# Designing a helical minibinder against Imm1

The target is the immunity protein Imm1 from Emticicia, possibly just one domain of it. The binder is an 82-residue helical miniprotein.

Target sequence: MQVKSLIVDIETENSIFYEKIENPTLQDVLQSVDRLNGKDITMLNLLCKEENHLLCVGGGKEDYILFITFDNENFDSLCDESKSSSKEKELIIGGQLGEYPENLCNSKPEVIKAITYFFETGKPNPALSWIKE

Starting binder: RMIRLLPLLARLRAIFAESRDDIPSDEVPKLRGVLEALLEEYVEEGERLIAELDSEEEREDLQEQVDEKADEFRAAIEERFQ

Modelled complex:
């Protein structure tokens, strides 16, 4: 099992709150993706046994950002090549309102493909498109 | 752009969430130091992004977002470690 922990951020008035599941199942992970609503639950992280290996999903509802890193220096961001790289969309991620490139705002089905492959292999899904950041 | 801040925020959450409530007292200063250093990096990156914005409204909005998130983490660090 590559994934050691699943962490879901929950925004409250004055506190940072999170829920943690140790040694999550794929079902746990997919249910957490469903919980992302773009409002008060807007970020989840998968942590691996390997230090610095992390997958993050942000946003929810219609638009999701997903990135993977293995060193906290280089990031692979899931990309929808059919969308604009110059237009931006407004999303709430990690409780912060911000502007994100439209081609990094992915649909839920694409996020599920990426996160499932990472859960099973610890790697970016090679059938999907990734941008280095 | 916020995409540059997101990895720092994710890393802050990861380190914070992986820490145990019953951390040995001699390990607390090290963990607290790591979190405070990373929070400082978040604020510094936020300031660099703000300097890149042309719109006063955008600069004010981003400054407010960065300050609010930093205060939230700062308060959480104080609550966790006394």
């Amino acid at each position: 099992m590559q994934v050691k922990s699943l962490i879901v951020d929950i925004e409250t008035e004055n506190s940072i709150f999170y829920e943690k599941i140790e040694n999550p199942t794929l079902q746990d992970v997919l249910q957490s993706v469903d919980r992302l609503n773009g409002k008060d639950i807007t970020m989840l992280n998968l942590l691996c046994k390997e230090e610095n290996h992390l997958l993050c999903v942000g946003g929810g509802k219609e638009d999701y950002i997903l990135f993977i890193t293995f060193d906290n220096e280089n990031f692979d961001s899931l990309c929808d090549e059919s969308k604009s790289s110059s237009k931006e969309k407004e999303l709430i991620i990690g409780g912060q309102l911000g502007e994100y490139p439209e081609n990094l705002c992915n649909s839920k089905p694409e996020v599920i493909k990426a996160i499932t492959y990472f859960f099973e292999t610890g790697k970016p899904n090679p059938a999907l498109s990734w941008i280095k950041e | 752009r916020m995409i540059r801040l997101l990895p720092l925020l994710a890393r802050l959450r990861a380190i914070f969430a992986e820490s145990r409530d019953d951390i040995p007292s001699d390990e607390v200063p090290k963990l607290r130091g790591v979190l405070e250093a990373l929070l400082e990096e978040y604020v510094e990156e936020g300031e660099r992004l703000i300097a890149e914005l042309d719109s006063e409204e955008e600069r004010e909005d981003l400054q407010e977002q960065v300050d609010e998130k930093a205060d939230e983490f700062r308060a959480a660090i104080e609550e966790r470690f006394q």

The site is mostly strands and their connecting loops. The binder's first helix runs from target Y100, past I93, F67 and F75, over C56, M43 and L47, to I7 and Y18. Its third helix meets target E11, I16 and the stretch from G94 to L97.

All structures and outcomes here come from prediction, and none from experiment. Each step edits the binder and is compared with the incumbent, the best design so far.

## Step 1: P7Y

P7Y leaves predicted binding about unchanged. The first-helix proline lies against target F67 and F75. Tyrosine keeps both, reaches target T69 and hydrogen bonds to target N72. However, binder M2 loses target Q96 and G98, and binder I3 trades Y100 for the phenylalanines, so gains and losses may cancel. The starting design remains the incumbent.

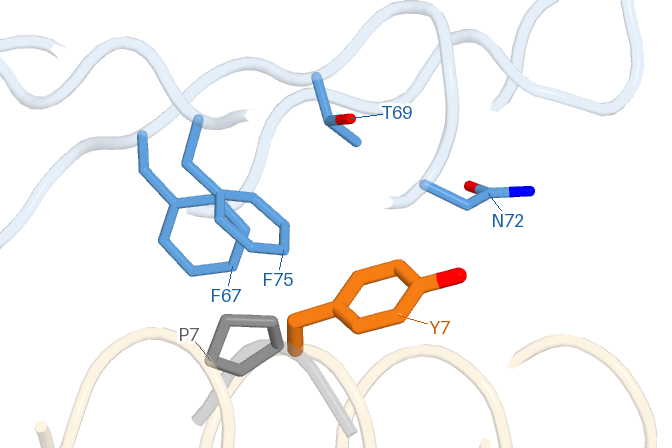
P7Y beside target F67, T69, N72 and F75, with the old side chain gray, the new one orange and target residues blue. Here and below, any dashes link polar atoms that lie close in one sampled model; a bond that most other predictions lack is treated as absent in the text.

## Step 2: A10Y

A10Y makes a far poorer predicted binder, with no reliable placement on the target. The alanine sits against target C56, in the middle of the first helix's footprint. A tyrosine ring probably cannot fit there without lifting the helix away. The edit is dropped.

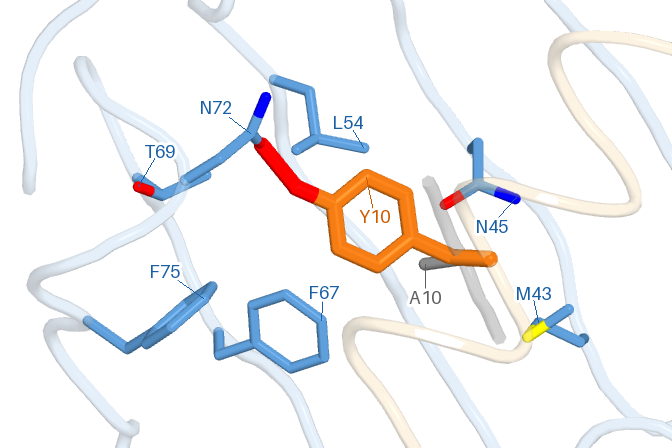
A10Y with target M43, N45, L54 and F67.

## Step 3: R13F and F16Q

R13F with F16Q is predicted to impair binding severely, and the pose becomes uncertain. Binder R13 forms a salt bridge with target D9 and lies across I7, I16, Y18 and M43, while binder F16 touches target Y18. A rigid ring may fit badly at 13, or glutamine may cover Y18 poorly. Neither edit is kept.

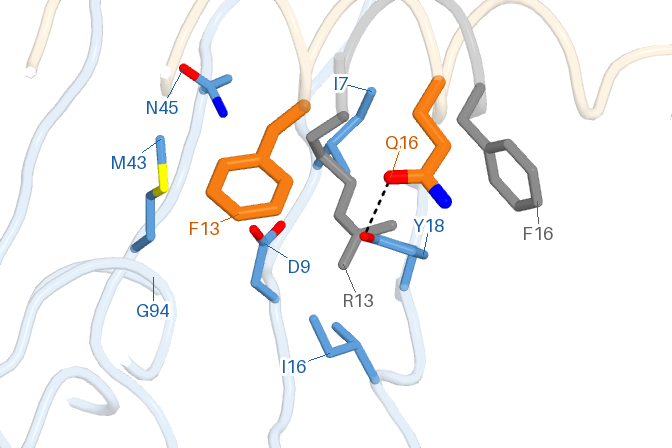
R13F and F16Q with target I7, D9, I16, Y18 and M43.

## Step 4: L6M and A14V

With L6M and A14V, predicted affinity is higher. Methionine keeps the leucine's contacts with target F67 and I93 and extends to I65. Valine keeps target L47 and adds N45. Both plausibly fill spare room with nonpolar surface, though their shares cannot be separated. Binder R13 and F16 loosen their contact with target Y18, while R13 gains a hydrogen bond to the backbone of target F17. This design becomes the incumbent.

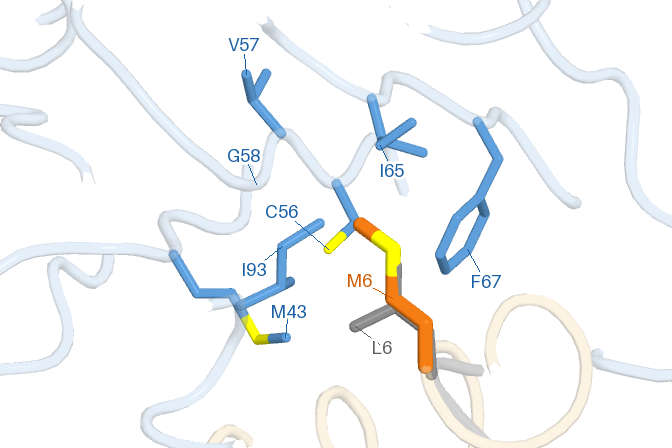
L6M among target C56, I65, F67 and I93.

## Step 5: A17Q

A17Q is computed to be strongly unfavorable, leaving no dependable pose. Near the end of the first helix, the alanine nestles against target I7 and Y18, and its backbone hydrogen bonds to target K20. So close an approach probably leaves no room for a long polar side chain. The alanine stays.

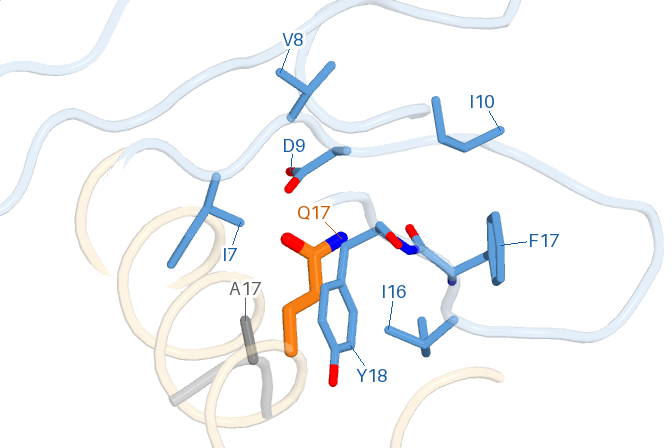
A17Q laid onto the earlier design's pose, with target I7, D9, I16 and Y18.

## Step 6: L5A, P7G, F16V and Y42M

The modelled interface deteriorates sharply with L5A, P7G, F16V and Y42M, and the binder's position is unresolved. Binder L5 and F16 only graze target Q96 and Y18, respectively. Glycine removes the ring facing target F67 and F75 and may loosen the helix, while methionine lacks the hydroxyl that second-helix Y42 offers target Q96. The cause cannot be isolated, and all are discarded.

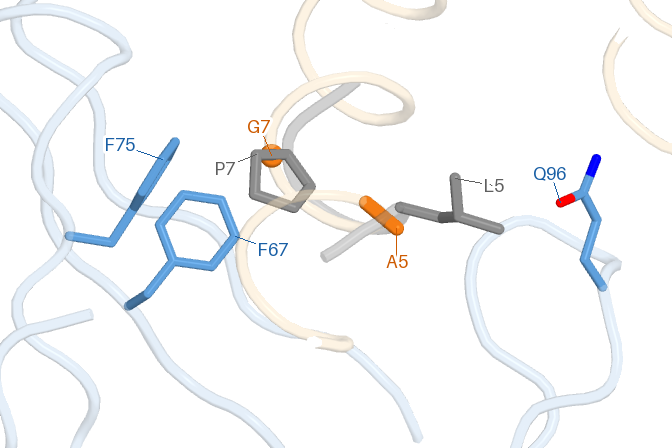
P7G and L5A with target F67, F75 and Q96.

## Step 7: R13G, F16A, A17L and R20F

Predicted affinity is far lower with R13G, F16A, A17L and R20F, and no trustworthy pose emerges. Glycine removes the incumbent's salt bridges from binder R13 to target D9 and E11. The other edits all remodel the face toward target Y18. Leucine may crowd position 17, as glutamine seems to, but it is not tested alone. The incumbent stands.

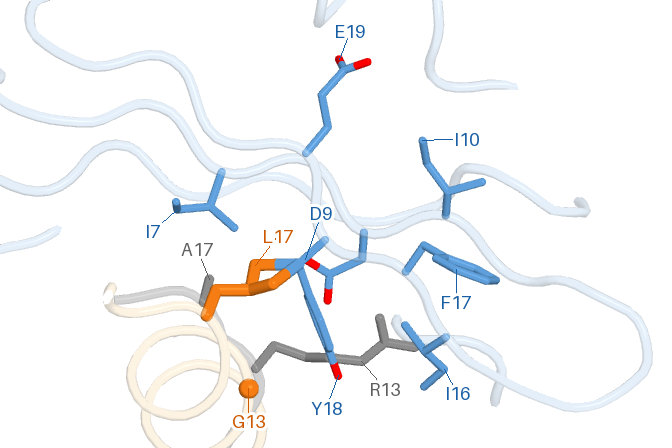
R13G and A17L with target I7, D9, I16 and Y18.

## Step 8: R13Q and K69E

R13Q with K69E is a much poorer predicted binder, without a settled pose. Third-helix K69 pairs with target E11 and hydrogen bonds to the backbone of target G94. Glutamate reverses that charge just as glutamine removes the positive charge facing target D9 and E11. Repulsion from this acidic patch is a plausible cause, and the pair is rejected.

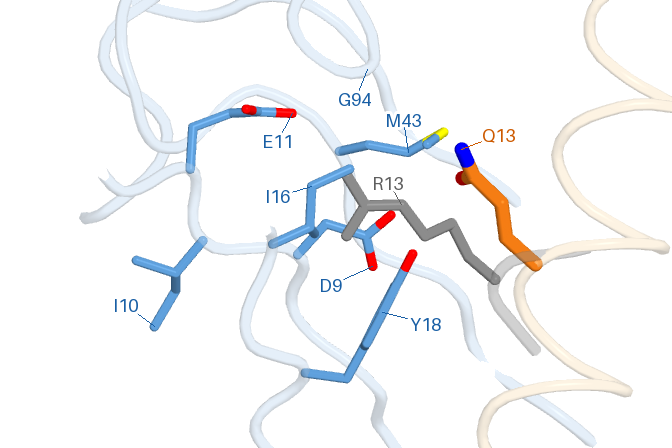
R13Q with target D9, E11, I16 and Y18.

## Step 9: R1V, R13S, A17S and F73Y

R1V, R13S, A17S and F73Y together are computed to be highly unfavorable, and the binder cannot be placed with confidence. Binder R1 has only marginal contacts. The serines remove the salt bridges at 13 and put a hydroxyl near target I7 at 17, while tyrosine adds another to the ring facing target I16. Burying polar groups may be costly here. Nothing carries forward.

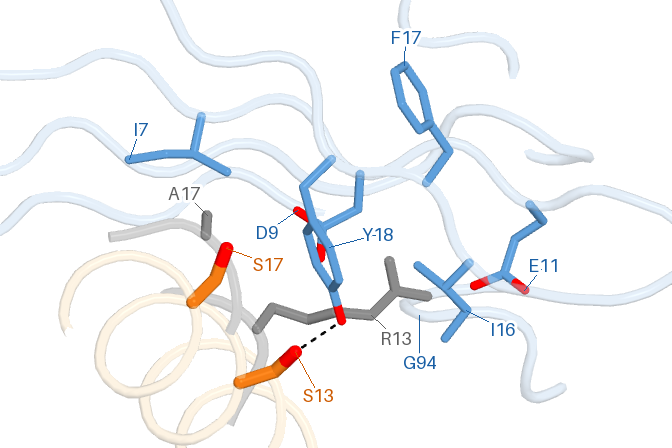
R13S and A17S with target I7, D9, E11, I16 and Y18.

## Step 10: V14S and R20Q

V14S with R20Q is predicted to impair binding greatly, leaving the pose in doubt. Binder V14 covers target N45 and L47, and binder R20 rests on target Y18. Serine offers less bulk and a hydroxyl beside a leucine, which makes it a chemical suspect, although this pairing cannot establish that. Both edits are dropped.

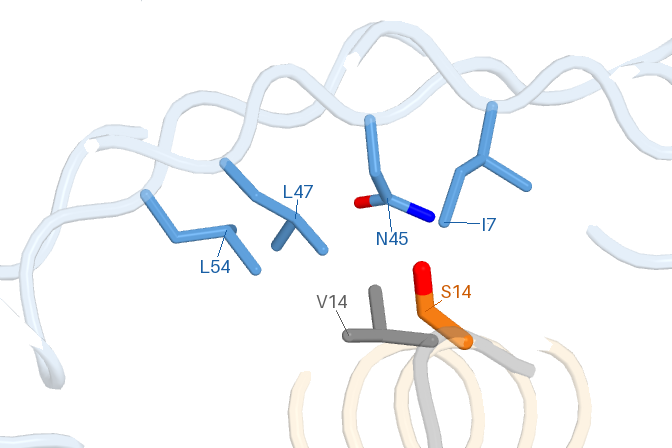
V14S with target I7, N45, L47 and L54.

## Step 11: P7Y

On the incumbent carrying M6 and V14, P7Y is predicted to improve binding. Tyrosine meets the same target F67 and F75 as proline. The changes lie farther along: binder V14 reaches target L54, and binder R13 regains I7 and Y18 while losing its bonds to E11 and F17. Replacing proline may let the helix settle differently. Since this edit was neutral in step 1, its value appears to depend on its neighbors. This design is the new incumbent.

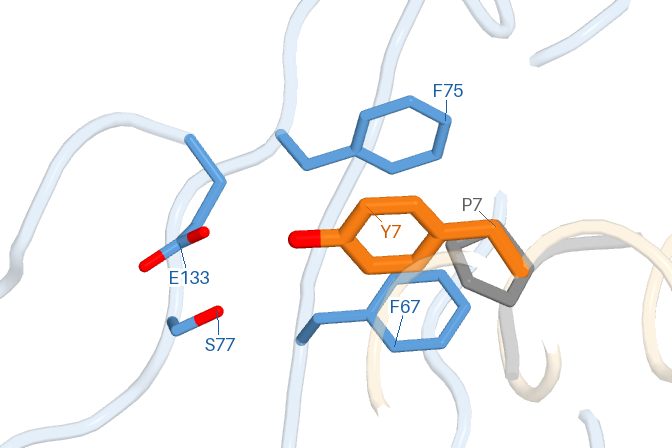
P7Y with target F67, F75, S77 and E133.

## Step 12: M2F and E72A

M2F with E72A gives lower predicted affinity. At the start of the first helix, methionine spans target Q96, G98, E99 and Y100, whereas phenylalanine misses Q96. In the third helix, alanine removes a negative charge near target E11 but retains little contact with target I16. Binder Q65 also slips off the side of target L97. Lost packing may outweigh the charge relief, and the incumbent is retained.

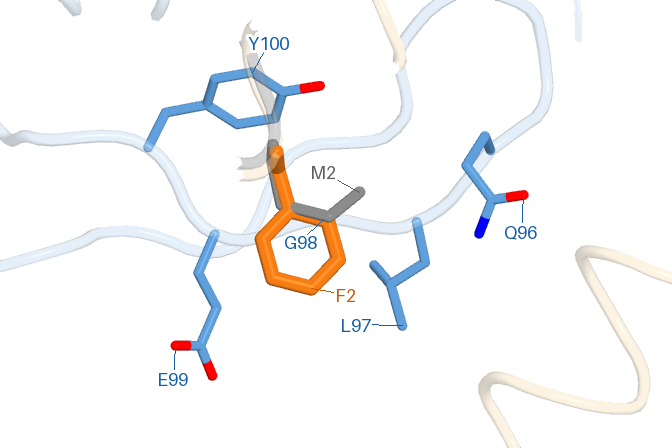
M2F beside target Q96, G98, E99 and Y100.

## Step 13: R11H and R13M

R11H with R13M is computed to be unfavorable. Histidine keeps the arginine's contact with target N72. Methionine lies against target D9, I16 and Y18, but loses I7 and cannot form the D9 salt bridge. Binder V14 also loses target L54, and binder A17 its backbone bond to target K20, suggesting that this end of the helix sits less well. Neither edit is adopted.

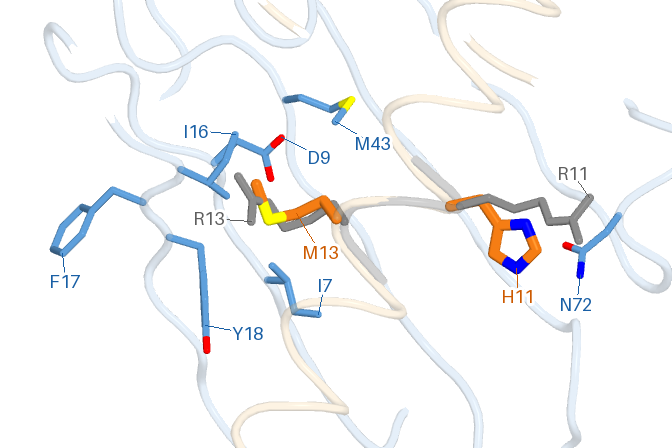
R13M and R11H with target I7, D9, I16, Y18 and N72.

## Step 14: M2H and M6S

The modelled interface deteriorates greatly with M2H and M6S. Position 2 gains hydrogen bonds to the backbone of target E99 but loses Q96. Serine hydrogen bonds to target Y100 and abandons the methionine's contacts with target I65, F67 and I93. The new polar bonds probably cannot repay the emptying of that hydrophobic pocket. Both methionines stay.

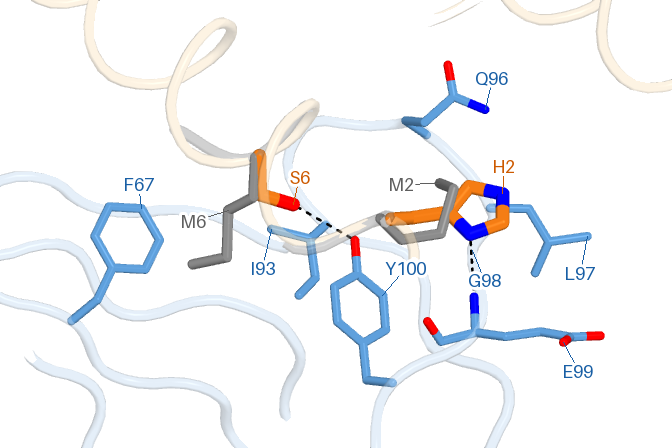
M2H and M6S with target F67, I93, Q96, E99 and Y100.

## Step 15: Y7I, R13T, F16Y and E72A

Y7I, R13T, F16Y and E72A yield a better predicted binder. Isoleucine preserves contact with target F67 and F75. Threonine gives up the D9 salt bridge and only brushes target I7, D9 and M43, while tyrosine at 16 lies against target I16 and Y18. Alanine removes the like charge near target E11 and contacts S15 and I16, with binder A76 now joining it at I16.

Smaller side chains at 13 and 72 may let the helices close around target I16, though no single edit can be credited. The D9 salt bridge is evidently dispensable in this combination. All these edits enter the incumbent.

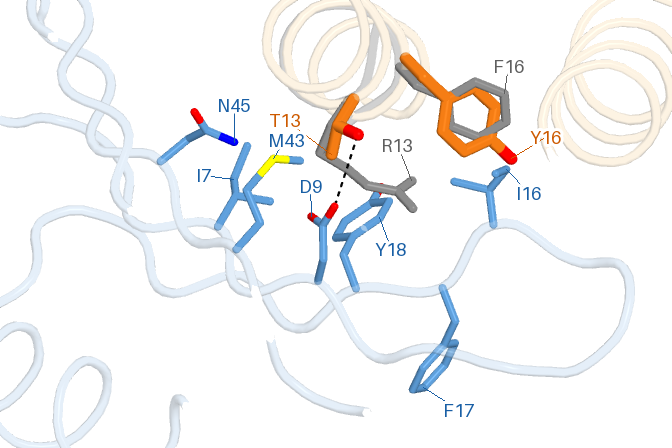
R13T and F16Y with target I7, D9, I16, Y18 and M43.

## Step 16: R20Q

R20Q makes no appreciable difference to predicted affinity. Arginine and glutamine alike only skim target Y18 from the end of the first helix. This points toward V14S as the damaging edit in step 10, although R20 had closer contact in that background. The incumbent keeps R20.

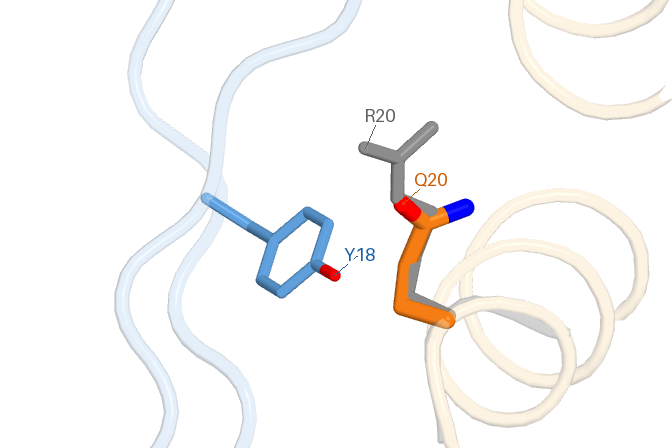
R20Q beside target Y18.

## Step 17: M2L, M6D, Y42Q and K69P

Predicted affinity falls steeply with M2L, M6D, Y42Q and K69P. Leucine loses target Q96, while glutamine at 42 preserves a hydrogen bond to it. Aspartate bonds to target Y100 but loses I65 and F67, bringing charge to a hydrophobic pocket. Proline forfeits the lysine's bonds to target E11 and G94 and may distort the third helix. M6D and K69P are the likeliest liabilities, and the whole set is discarded.

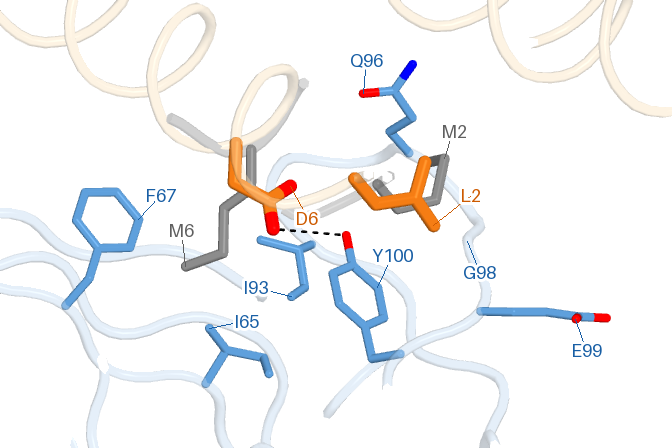
M6D and M2L with target I65, F67, I93, Q96 and Y100.

## Step 18: I7N, A10V, K69L and A72G

I7N, A10V, K69L and A72G make a far poorer predicted binder. Asparagine keeps target F67 and F75 and hydrogen bonds to N72. Valine adds target N45 and L54 to M43 and C56, which could reflect crowding. Leucine touches target Q96 but cannot bond to E11 or G94, and glycine nearly loses target I16. The third helix's losses may outweigh the added contacts. The incumbent is unchanged.

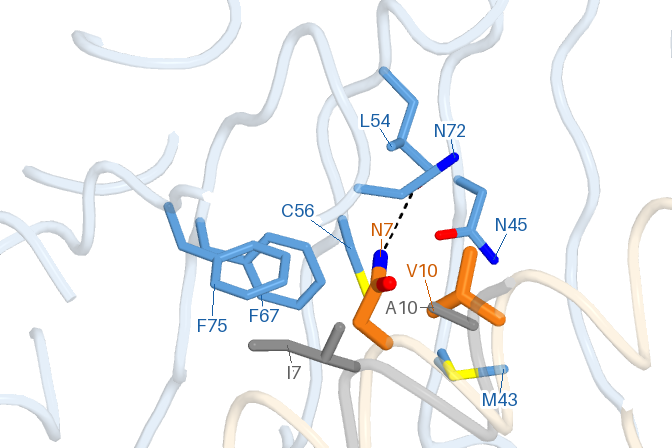
A10V and I7N with target M43, N45, L54, C56, F67, N72 and F75.

## Step 19: M2F

M2F alone is predicted to impair binding. Phenylalanine again keeps target G98, E99 and Y100 but misses Q96. Binder Q65 gains a hydrogen bond to Q96 while losing its packing against Q96 and L97. Flexible methionine seems to follow this stretch better than a ring, so M2F may account for step 12 as well. The edit is not kept.

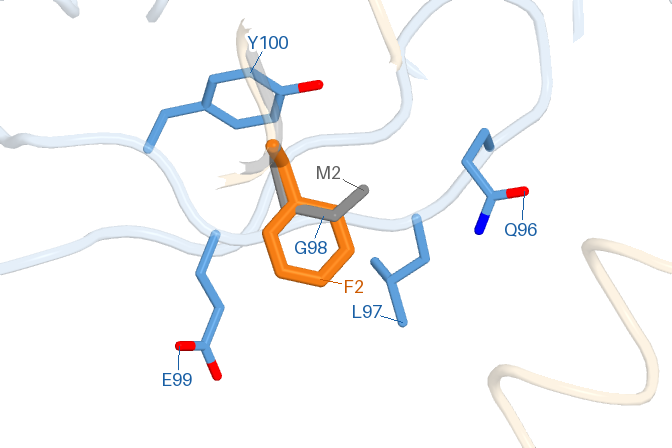
M2F with target Q96, L97, G98, E99 and Y100.

## What this target wants from a binder

The best design is the one from step 15. It is a far better predicted binder than the start, with a confidently modelled interface, and carries L6M, P7I, R13T, A14V, F16Y and E72A.

Final binder: RMIRLMILLARLTVIYAESRDDIPSDEVPKLRGVLEALLEEYVEEGERLIAELDSEEEREDLQEQVDEKADAFRAAIEERFQ

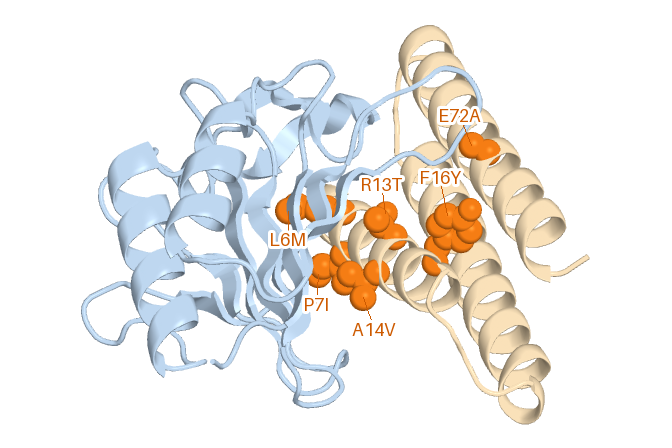
The final complex, with the target pale blue, the binder pale orange and side chains that differ from the start as orange spheres.

The predictions favor a first helix with nonpolar side chains sized to the surface beneath them. Binder M2 follows target Q96 to Y100, M6 reaches I65, F67 and I93, isoleucine or tyrosine at 7 covers F67 and F75, and V14 covers N45 and L47. Binder positions 10 and 17 appear to need alanine, facing target M43 and C56, and I7 and Y18, respectively.

Around target I16 and Y18, the favored combination is binder T13, Y16 and A72, supported by F73 and A76. Position 13 is less understood, since every other design that replaces its arginine fares worse, always alongside other edits. Binder position 20 tolerates glutamine.

The polar contacts to preserve are binder K69 with target E11 and G94, E18 with target K4, Y42 with target Q96, and Q65 with the backbone of target L97. Only K69 among them is replaced repeatedly, and always in combinations with much lower predicted affinity.

The predictions argue most directly against larger side chains at binder positions 10 and 17 and phenylalanine at 2. From combined edits, they also discourage polar residues at 6 and 14, loss of the lysine at 69, and new glycines or prolines in the contacting helices. An added hydrogen bond is no reason in itself to expect stronger binding, especially when it costs hydrophobic packing.